The starting design is an antibody Fv that sits against the strands and loops of the bulb-type lectin domain of mannose-specific lectin 3 from Crocus vernus. All structures and binding outcomes here are predictions, with no experiment behind them.

Target: NNVLLTGDVIHTDNQLSYESAAFVMQGDCNLVLYNEAGGFQSNTHGRGVDCTLRLNNRGQLEIHSANSNTPVWVYPRSVNTVRGNYAATLGPDQHVTIYGPAIWSTPAAA

Starting design: VH: QVQLVQSGAEVKKPGASVKVSCKGSGYTFSKYIIHWVRQAPGQRLEWIGEILVSLGLARYNQKFKGRVTLTVDISASTAYMELSSLRSEDTAVYYCARQDRYTGALDIWGQGTLVTVSS VL: DVVMTQSPLSLPVTPGEPASISCRSSQSVLDSNGYLYLNWYLQKPGQSPQLLIYGASNRFSGVPDRFSGSGSGTDFTLKISRVEAEDVGVYYCMQDLELPYTFGQGTKVEIK

The predicted pose of the binder on its target:
């Protein structure tokens, strides 16, 4: 799976993946992008327990520790964005990109 | 009795390769990150790289670019470091170390493997 | 690379007396949320390194309370309130914020 939607959760030790690239919510609470380029990390190892990755309704990634009521990491910090539904995708360029907010969806019921 | 046990000392000629093993016991090997660190005689500790065991994904000190490969065999609870194109300055004790999930620091270290590179 | 500089490099001590080791980083090891990515290790003679302090000031499990760490940004200190014979060895600071992770030169603590 290569998409994280607003409200979705990536649990500890799980990842988004696309071919050889992986965006891993690690057991040390670090969020690490493994790719063939420079990679990325949140630099949050040791900062939480059973950490999960979420995408909020302002298009920010959040790392949440099981032992805290506030996120250990929020990125990007400075956003001028609209409340809505967003998608974080790991694609062929081996980067994670956040798109949104959603403009239109097909009707839920037929 | 969490421990990391490394393979024995090696003597190599310049240009050769060496593969050091690091076997974990007493814990769930696949849940952790294994780091590799070396110490040349009389020198400071030097970080080589790390491997996320569960996925076999590694990150490296760019100083060793192209010469080091980190791998794992989860079924054998063993990590490997292979260093190629050896030079005399690669003579060092090579350590593996486990990154603790809670502290994020290196809490368990192997006993070290002396690699000597001489002509 | 972040350069870690320790002082002194050699520290002879009298048992029962305090000891203090300084570590300076060439750039801040403080992350955007206030965590300090600075660890201290002790390498006793003939042994592998062992973790003493993580996050600049947190004692690792089983480490005696005579060891304490402090500091900010670029300047860090490890203190031993009363040195014991078992405390001899080389102390290393390490930063683990920026790849490659880097260690200080070491401070050799020995009984005089």
């Amino acid at each position: 799976n290569n998409v994280l939607l607003t409200g979705d959760v990536i649990h500890t030790d799980n990842q988004l993946s696309y071919e050889s690239a992986a965006f891993v919510m690690q057991g040390d609470c670090n969020l690490v992008l493994y790719n063939e380029a420079g990679g990325f990390q949140s630099n949050t190892h040791g900062r939480g327990v059973d950490c999960t990755l979420r995408l909020n309704n302002r298009g920010q990634l959040e790392i949440h520790s099981a032992n805290s009521n506030t996120p250990v990491w929020v990125y990007p910090r400075s956003v001028n964005t609209v409340r809505g539904n967003y998608a974080a995708t790991l694609g062929p360029d081996q980067h994670v990109t956040i798109y949104g907010p959603a403009i239109w969806s097909t009707p839920a019921a037929a | 009795q969490v421990q990391l046990v490394q393979s024995g000392a090696e003597v190599k000629k310049p240009g050769a390769s060496v593969k050091v093993s690091c076997k974990g016991s007493g814990y769930t090997f696949s849940k952790y990150i294994i780091h590799w660190v070396r110490q040349a005689p009389g020198q400071r500790l030097e970080w080589i790289g790390e491997i996320l065991v569960s996925l076999g994904l590694a990150r490296y000190n760019q100083k060793f670019k192209g010469r080091v490969t980190l791998t794992v065999d989860i079924s054998a609870s063993t990590a490997y470091m292979e260093l190629s194109s050896l030079r005399s300055e690669d003579t060092a004790v090579y350590y593996c170390a486990r990154q603790d999930r809670y502290t994020g620091a290196l809490d368990i270290w192997g006993q070290g493997t002396l690699v000597t590179v001489s002509s | 690379d972040v350069v870690m500089t320790q002082s002194p490099l050699s520290l002879p001590v009298t048992p029962g007396e305090p000891a203090s080791i300084s570590c300076r980083s060439s750039q801040s090891v403080l992350d955007s949320n206030g965590y300090l990515y600075l660890n201290w290790y002790l390498q006793k003679p003939g042994q592998s390194p062992q973790l003493l302090i993580y996050g600049a000031s947190n004692r690792f499990s089983g480490v005696p309370d005579r060891f304490s760490g402090s500091g900010s940004g670029t300047d860090f200190t490890l203190k031993i309130s009363r040195v014991e014979a078992e405390d001899v060895g080389v102390y290393y600071c390490m930063q683990d914020l920026e790849l490659p992770y880097t260690f200080g030169q070491g401070t050799k603590v020995e009984i005089k």

Residues are numbered sequentially along each chain. Heavy L52, L55, L57 and R59, in CDR-H2, cover the target's strand face around V24, V32 and Y34. CDR-H3 reaches target D13 and D28, while CDR-L1 and CDR-L3 meet the target loop carrying N43, H45 and R47.

Trial 1. Light N33, in CDR-L1, hydrogen-bonds to the backbone of target V72. What does N33D do?

Result: Predicted binding is about the same, so N33 stays. The aspartate forms salt bridges with target R47 and R77, which may only offset the lost backbone bond.

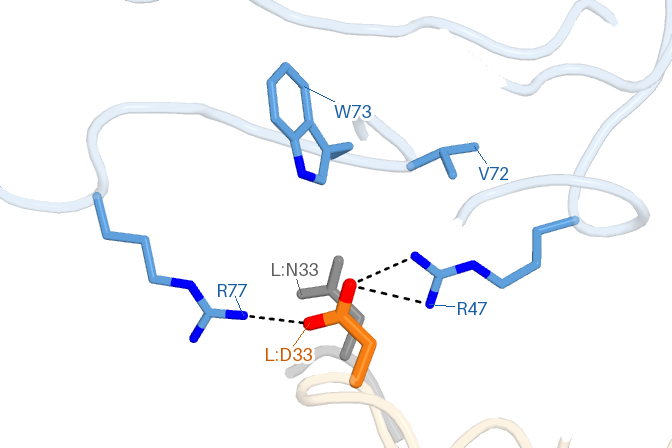
Light N33D near target R47, V72 and R77, with the old side chain gray, the new one orange and target residues blue. These views use one predicted model apiece and draw its polar contacts as dashes; the discussion ignores those that don't recur across predictions.

Trial 2. Heavy L52 rests against target V24, Q26 and Y34, and heavy L57 against Y34. How does L52V/L57M fare?

Result: A large predicted loss, and both leucines stay. The complex cannot be modelled reliably, so the new contacts are unknown. The strand face may need leucine's shape, but neither substitution can be singled out.

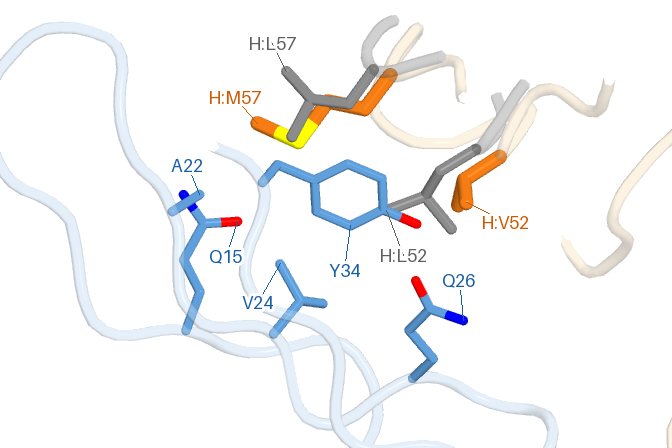
Heavy L52V/L57M with target V24, Q26 and Y34.

Trial 3. Heavy R101, in CDR-H3, forms a salt bridge with target D13 and touches G27, while light N33 bonds to target V72. What follows from heavy R101K with light N33W?

Result: The variant probably underperforms in silico and is set aside. The lysine touches target G27 and D28, and the tryptophan lies against target W73, V74 and R77. These contacts may not repay the lost salt bridge and backbone bond.

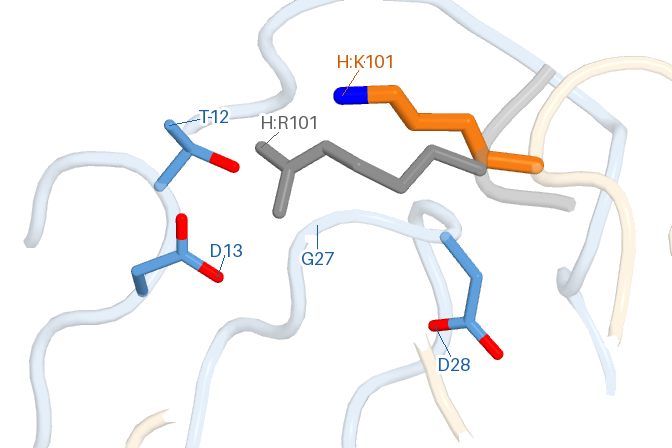
Heavy R101K with target D13, G27 and D28.

Trial 4. Heavy I33, in CDR-H1, grazes target Q26 and D28, and heavy S54, in CDR-H2, makes no lasting contact. What about I33L/S54H?

Result: It is predicted to bind more tightly and becomes the best design so far. Heavy L33 remains peripheral, while heavy H54 rests on target D13 and hydrogen-bonds to its backbone. The larger side chain apparently spans a gap that serine cannot.

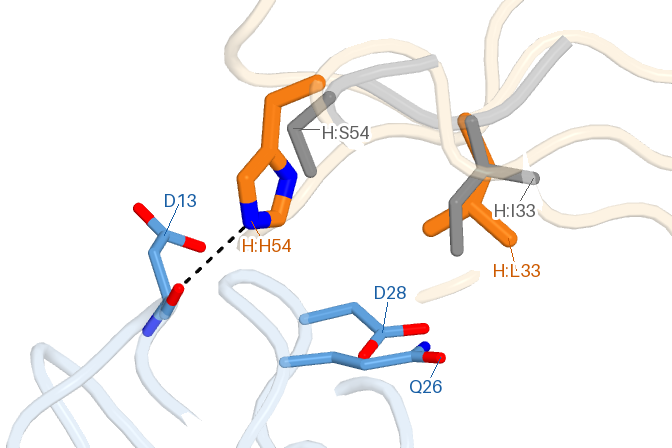
Heavy I33L/S54H with target D13, Q26 and D28.

Trial 5. Heavy L33 only brushes target Q26 and D28. Does reversing it with L33I matter?

Result: Expected affinity holds level, and L33 stays. Isoleucine makes the same faint contacts. Since this variant differs from the start only by heavy S54H, the histidine appears to explain the preceding gain.

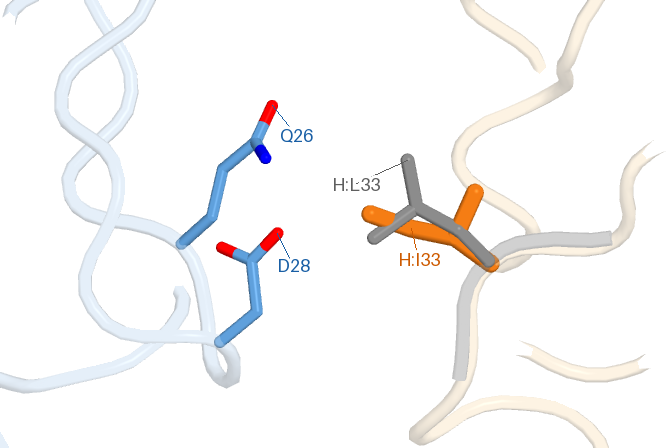
Heavy L33I with target Q26 and D28.

Trial 6. Heavy T103, in CDR-H3, skims target G46, and light D96, in CDR-L3, hydrogen-bonds to target H45 through backbone and side chain. What comes of heavy T103Y with light D96L?

Result: No clear predicted change, so neither is kept. The tyrosine stays marginal. The leucine retains the backbone bond and leans on target H45, perhaps trading a polar contact for comparable packing.

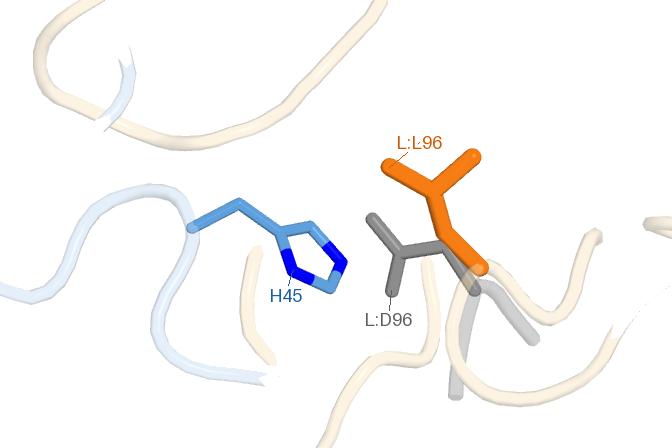
Light D96L with target H45.

Trial 7. Light L30, in CDR-L1, has no stable target contact, while light N33 now touches target R47 and hydrogen-bonds to R77. How does L30V/N33D compare?

Result: It roughly matches the best design so far in silico and is dropped. The valine stays out of contact. The aspartate again pairs with both target arginines, possibly at a cost in desolvation or repulsion from light D31.

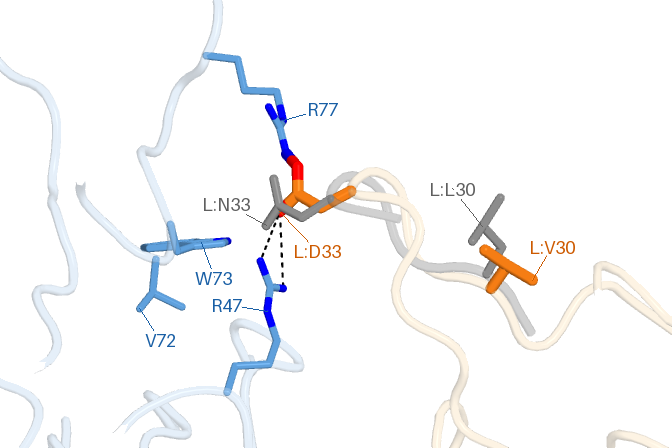
Light L30V/N33D with target R47 and R77.

Trial 8. Light F60, in CDR-L2, makes no consistent contact with the target. What is the effect of F60A?

Result: Predicted binding is essentially unchanged, and F60 remains. Alanine does not engage the target either, suggesting that this position contributes little to the interface.

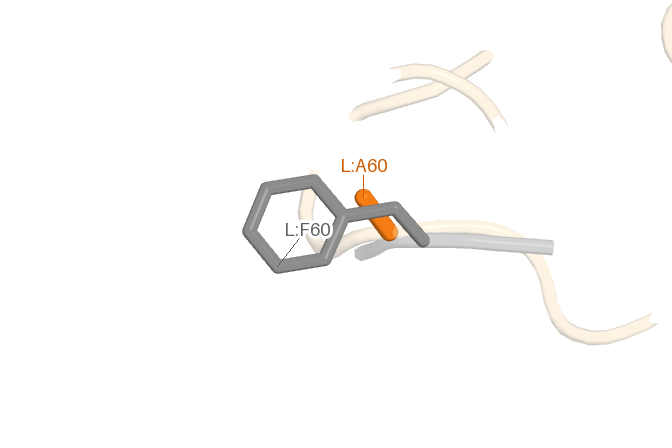
Light F60A, with no target residue near enough to draw.

Trial 9. Heavy R59 lies across target V32 and Y34 and hydrogen-bonds to Q41. What happens with R59Q?

Result: The prediction is a probable loss, so arginine stays. Glutamine preserves the contacts with target Y34 and Q41 but misses V32. Arginine's length may therefore matter as well as its polar tip.

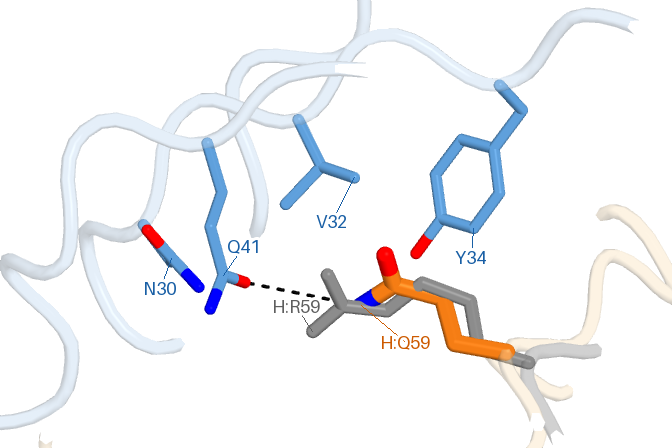
Heavy R59Q with target V32, Y34 and Q41.

Trial 10. Heavy Y102, in CDR-H3, only grazes target G46 in the current model. How does Y102Q do?

Result: Expected affinity scarcely moves, and Y102 is retained. Glutamine makes the same glancing contact, so the aromatic ring seems to add little.

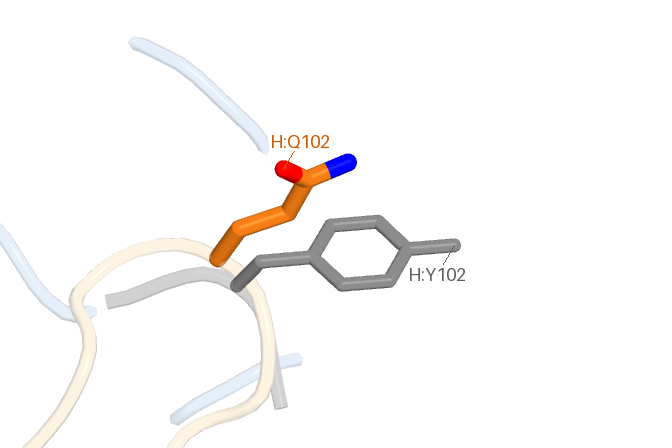
Heavy Y102Q, with no target residue near enough to draw.

Trial 11. Light Y101, in CDR-L3, just reaches target Q41 and H45. What does Y101W change?

Result: It is predicted to stabilize the complex slightly and is carried forward. Tryptophan settles against target H45, although light L97 loses its packing with target N43. The broader ring probably covers the histidine better.

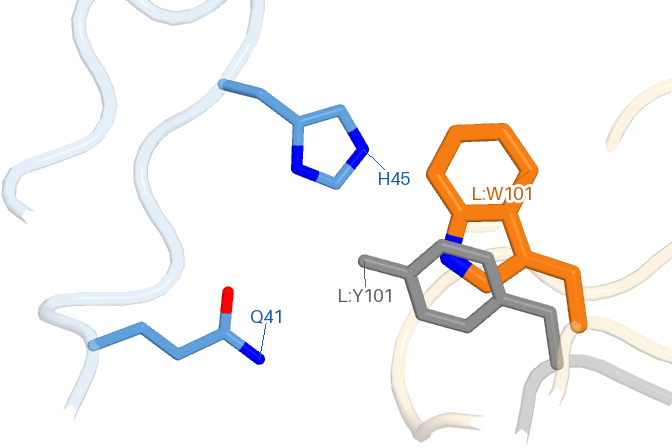
Light Y101W with target Q41 and H45.

Trial 12. Heavy L52 sits against target V24, Q26 and Y34, while light D96 touches and hydrogen-bonds to target H45. What about heavy L52M with light D96F?

Result: The pair is expected to reduce affinity and is rejected. Methionine touches target D13 and Q26 but leaves V24 and Y34, and heavy H54 loses its bond to target D13. Phenylalanine contacts target H45, bonding only through its backbone. Poorer coverage of the strand face is a plausible cause, though the substitutions are not separated.

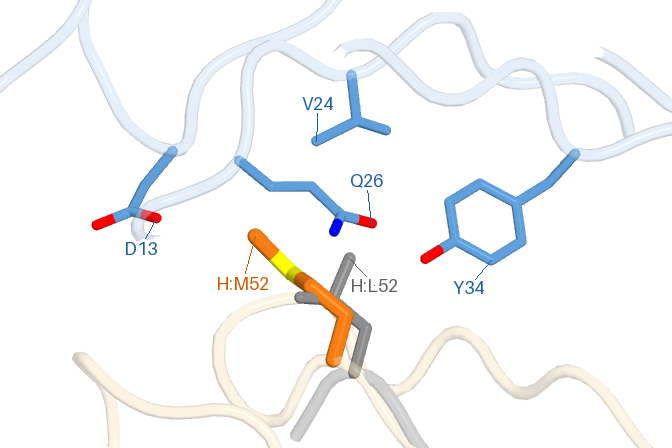
Heavy L52M with target D13, V24, Q26 and Y34.

Trial 13. Heavy T103 brushes target G46, while light Y37, in CDR-L1, hydrogen-bonds to the backbone of target N43 and rests on H45. How does heavy T103G with light Y37T fare?

Result: This variant is predicted to bind more weakly and is discarded. The glycine remains marginal, and the new threonine only grazes target R47. It is likely too short to replace tyrosine, though glycine could also loosen CDR-H3.

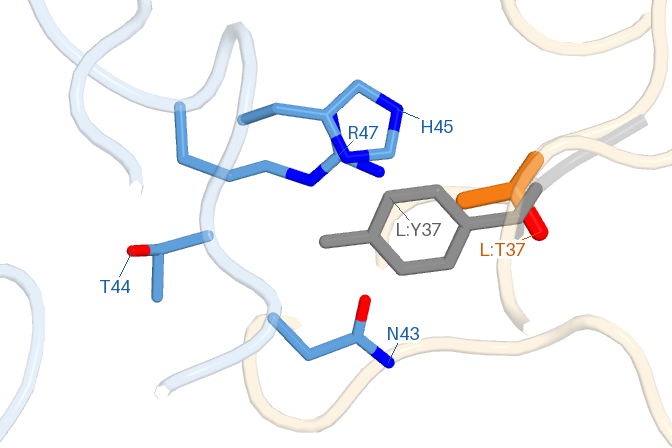
Light Y37T with target N43, H45 and R47.

Trial 14. Light D31, paired with target R47 at the start, now only skims it and target N43. Light N33 hydrogen-bonds to target R77. What does D31S/N33D do?

Result: A predicted gain makes this the best design so far. The serine remains peripheral, light D33 forms a salt bridge with target R47, and light Y37 leans on that arginine too. Because N33D made no difference beside D31, moving the charge may work better than doubling it. However, D31S is untested alone, and the background has changed.

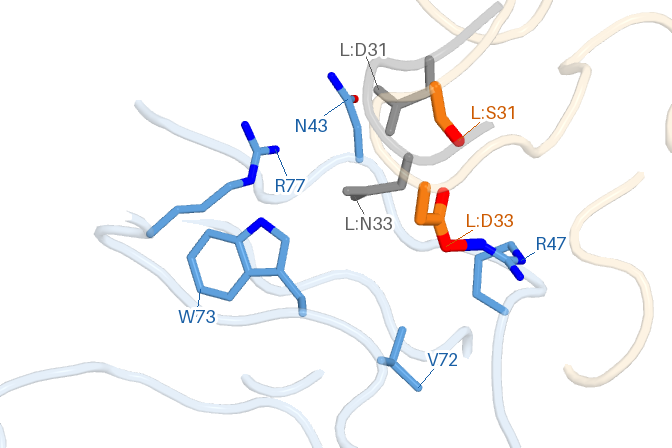
Light D31S/N33D with target N43, R47 and R77.

Trial 15. Heavy A58, in CDR-H2, grazes target Y34, and heavy G104, in CDR-H3, lightly meets target H45 and G46. What follows from A58P/G104A?

Result: The designs are about even in silico, and neither substitution is kept. Proline stays peripheral. The new alanine presses on target H45, but light D96 gives up contacts there, which may cancel any benefit.

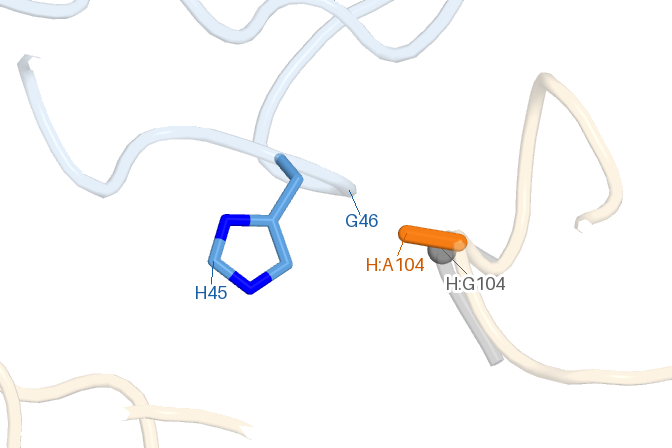
Heavy G104A with target H45 and G46.

Trial 16. Light S32, in CDR-L1, has faint contact with target R77. How does S32E compare?

Result: Predicted affinity is much the same, so serine stays. Glutamate forms a salt bridge with target R77, perhaps offset as light Y37 slips from target R47 and light W101 from target H45.

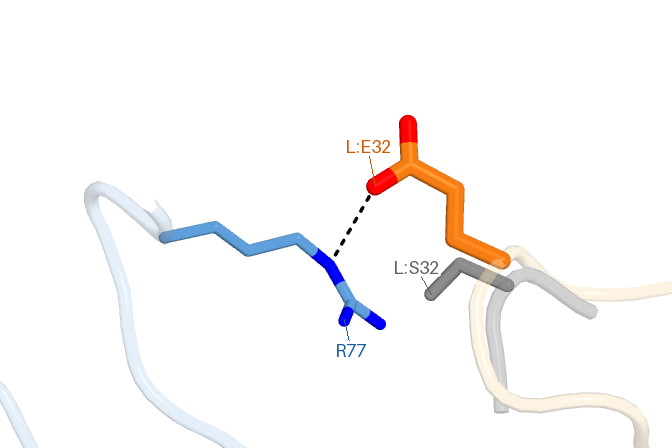
Light S32E with target R77.

The best design overall comes from trial 14 and carries heavy I33L/S54H and light D31S/N33D/Y101W. It is predicted to bind far more tightly than the start, and its interface is modelled with confidence.

Final design: VH: QVQLVQSGAEVKKPGASVKVSCKGSGYTFSKYLIHWVRQAPGQRLEWIGEILVHLGLARYNQKFKGRVTLTVDISASTAYMELSSLRSEDTAVYYCARQDRYTGALDIWGQGTLVTVSS VL: DVVMTQSPLSLPVTPGEPASISCRSSQSVLSSDGYLYLNWYLQKPGQSPQLLIYGASNRFSGVPDRFSGSGSGTDFTLKISRVEAEDVGVYYCMQDLELPWTFGQGTKVEIK

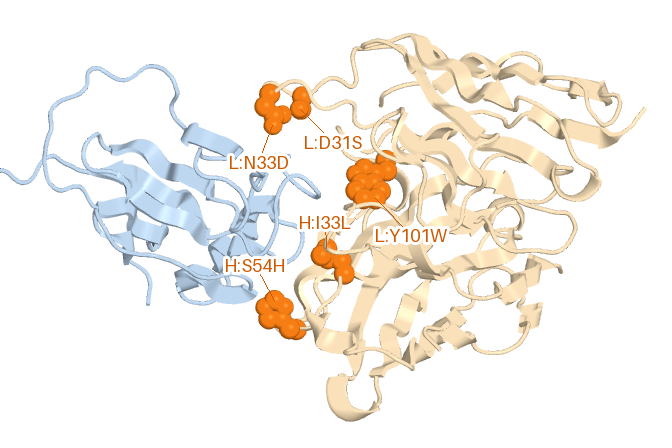
The final complex, with the target pale blue, the binder pale orange and side chains that differ from the start as orange spheres.

On the target's strand face around V24, V32 and Y34, the predictions favor leucines at heavy 52 and 57, beside the unvaried heavy L55, and probably a long arginine at heavy 59. Target D13 is served by histidine at heavy 54 and probably arginine at heavy 101, while heavy Q99, also unvaried, bonds to target D28.

Along the target loop from N43 to R47, they favor large aromatics, namely tyrosine at light 37 and, slightly, tryptophan at light 101, plus aspartate at light 33 together with serine at light 31. They argue against reshaping the leucine patch or shortening side chains that reach these surfaces, and against assuming that another salt bridge or more bulk at the rim will help.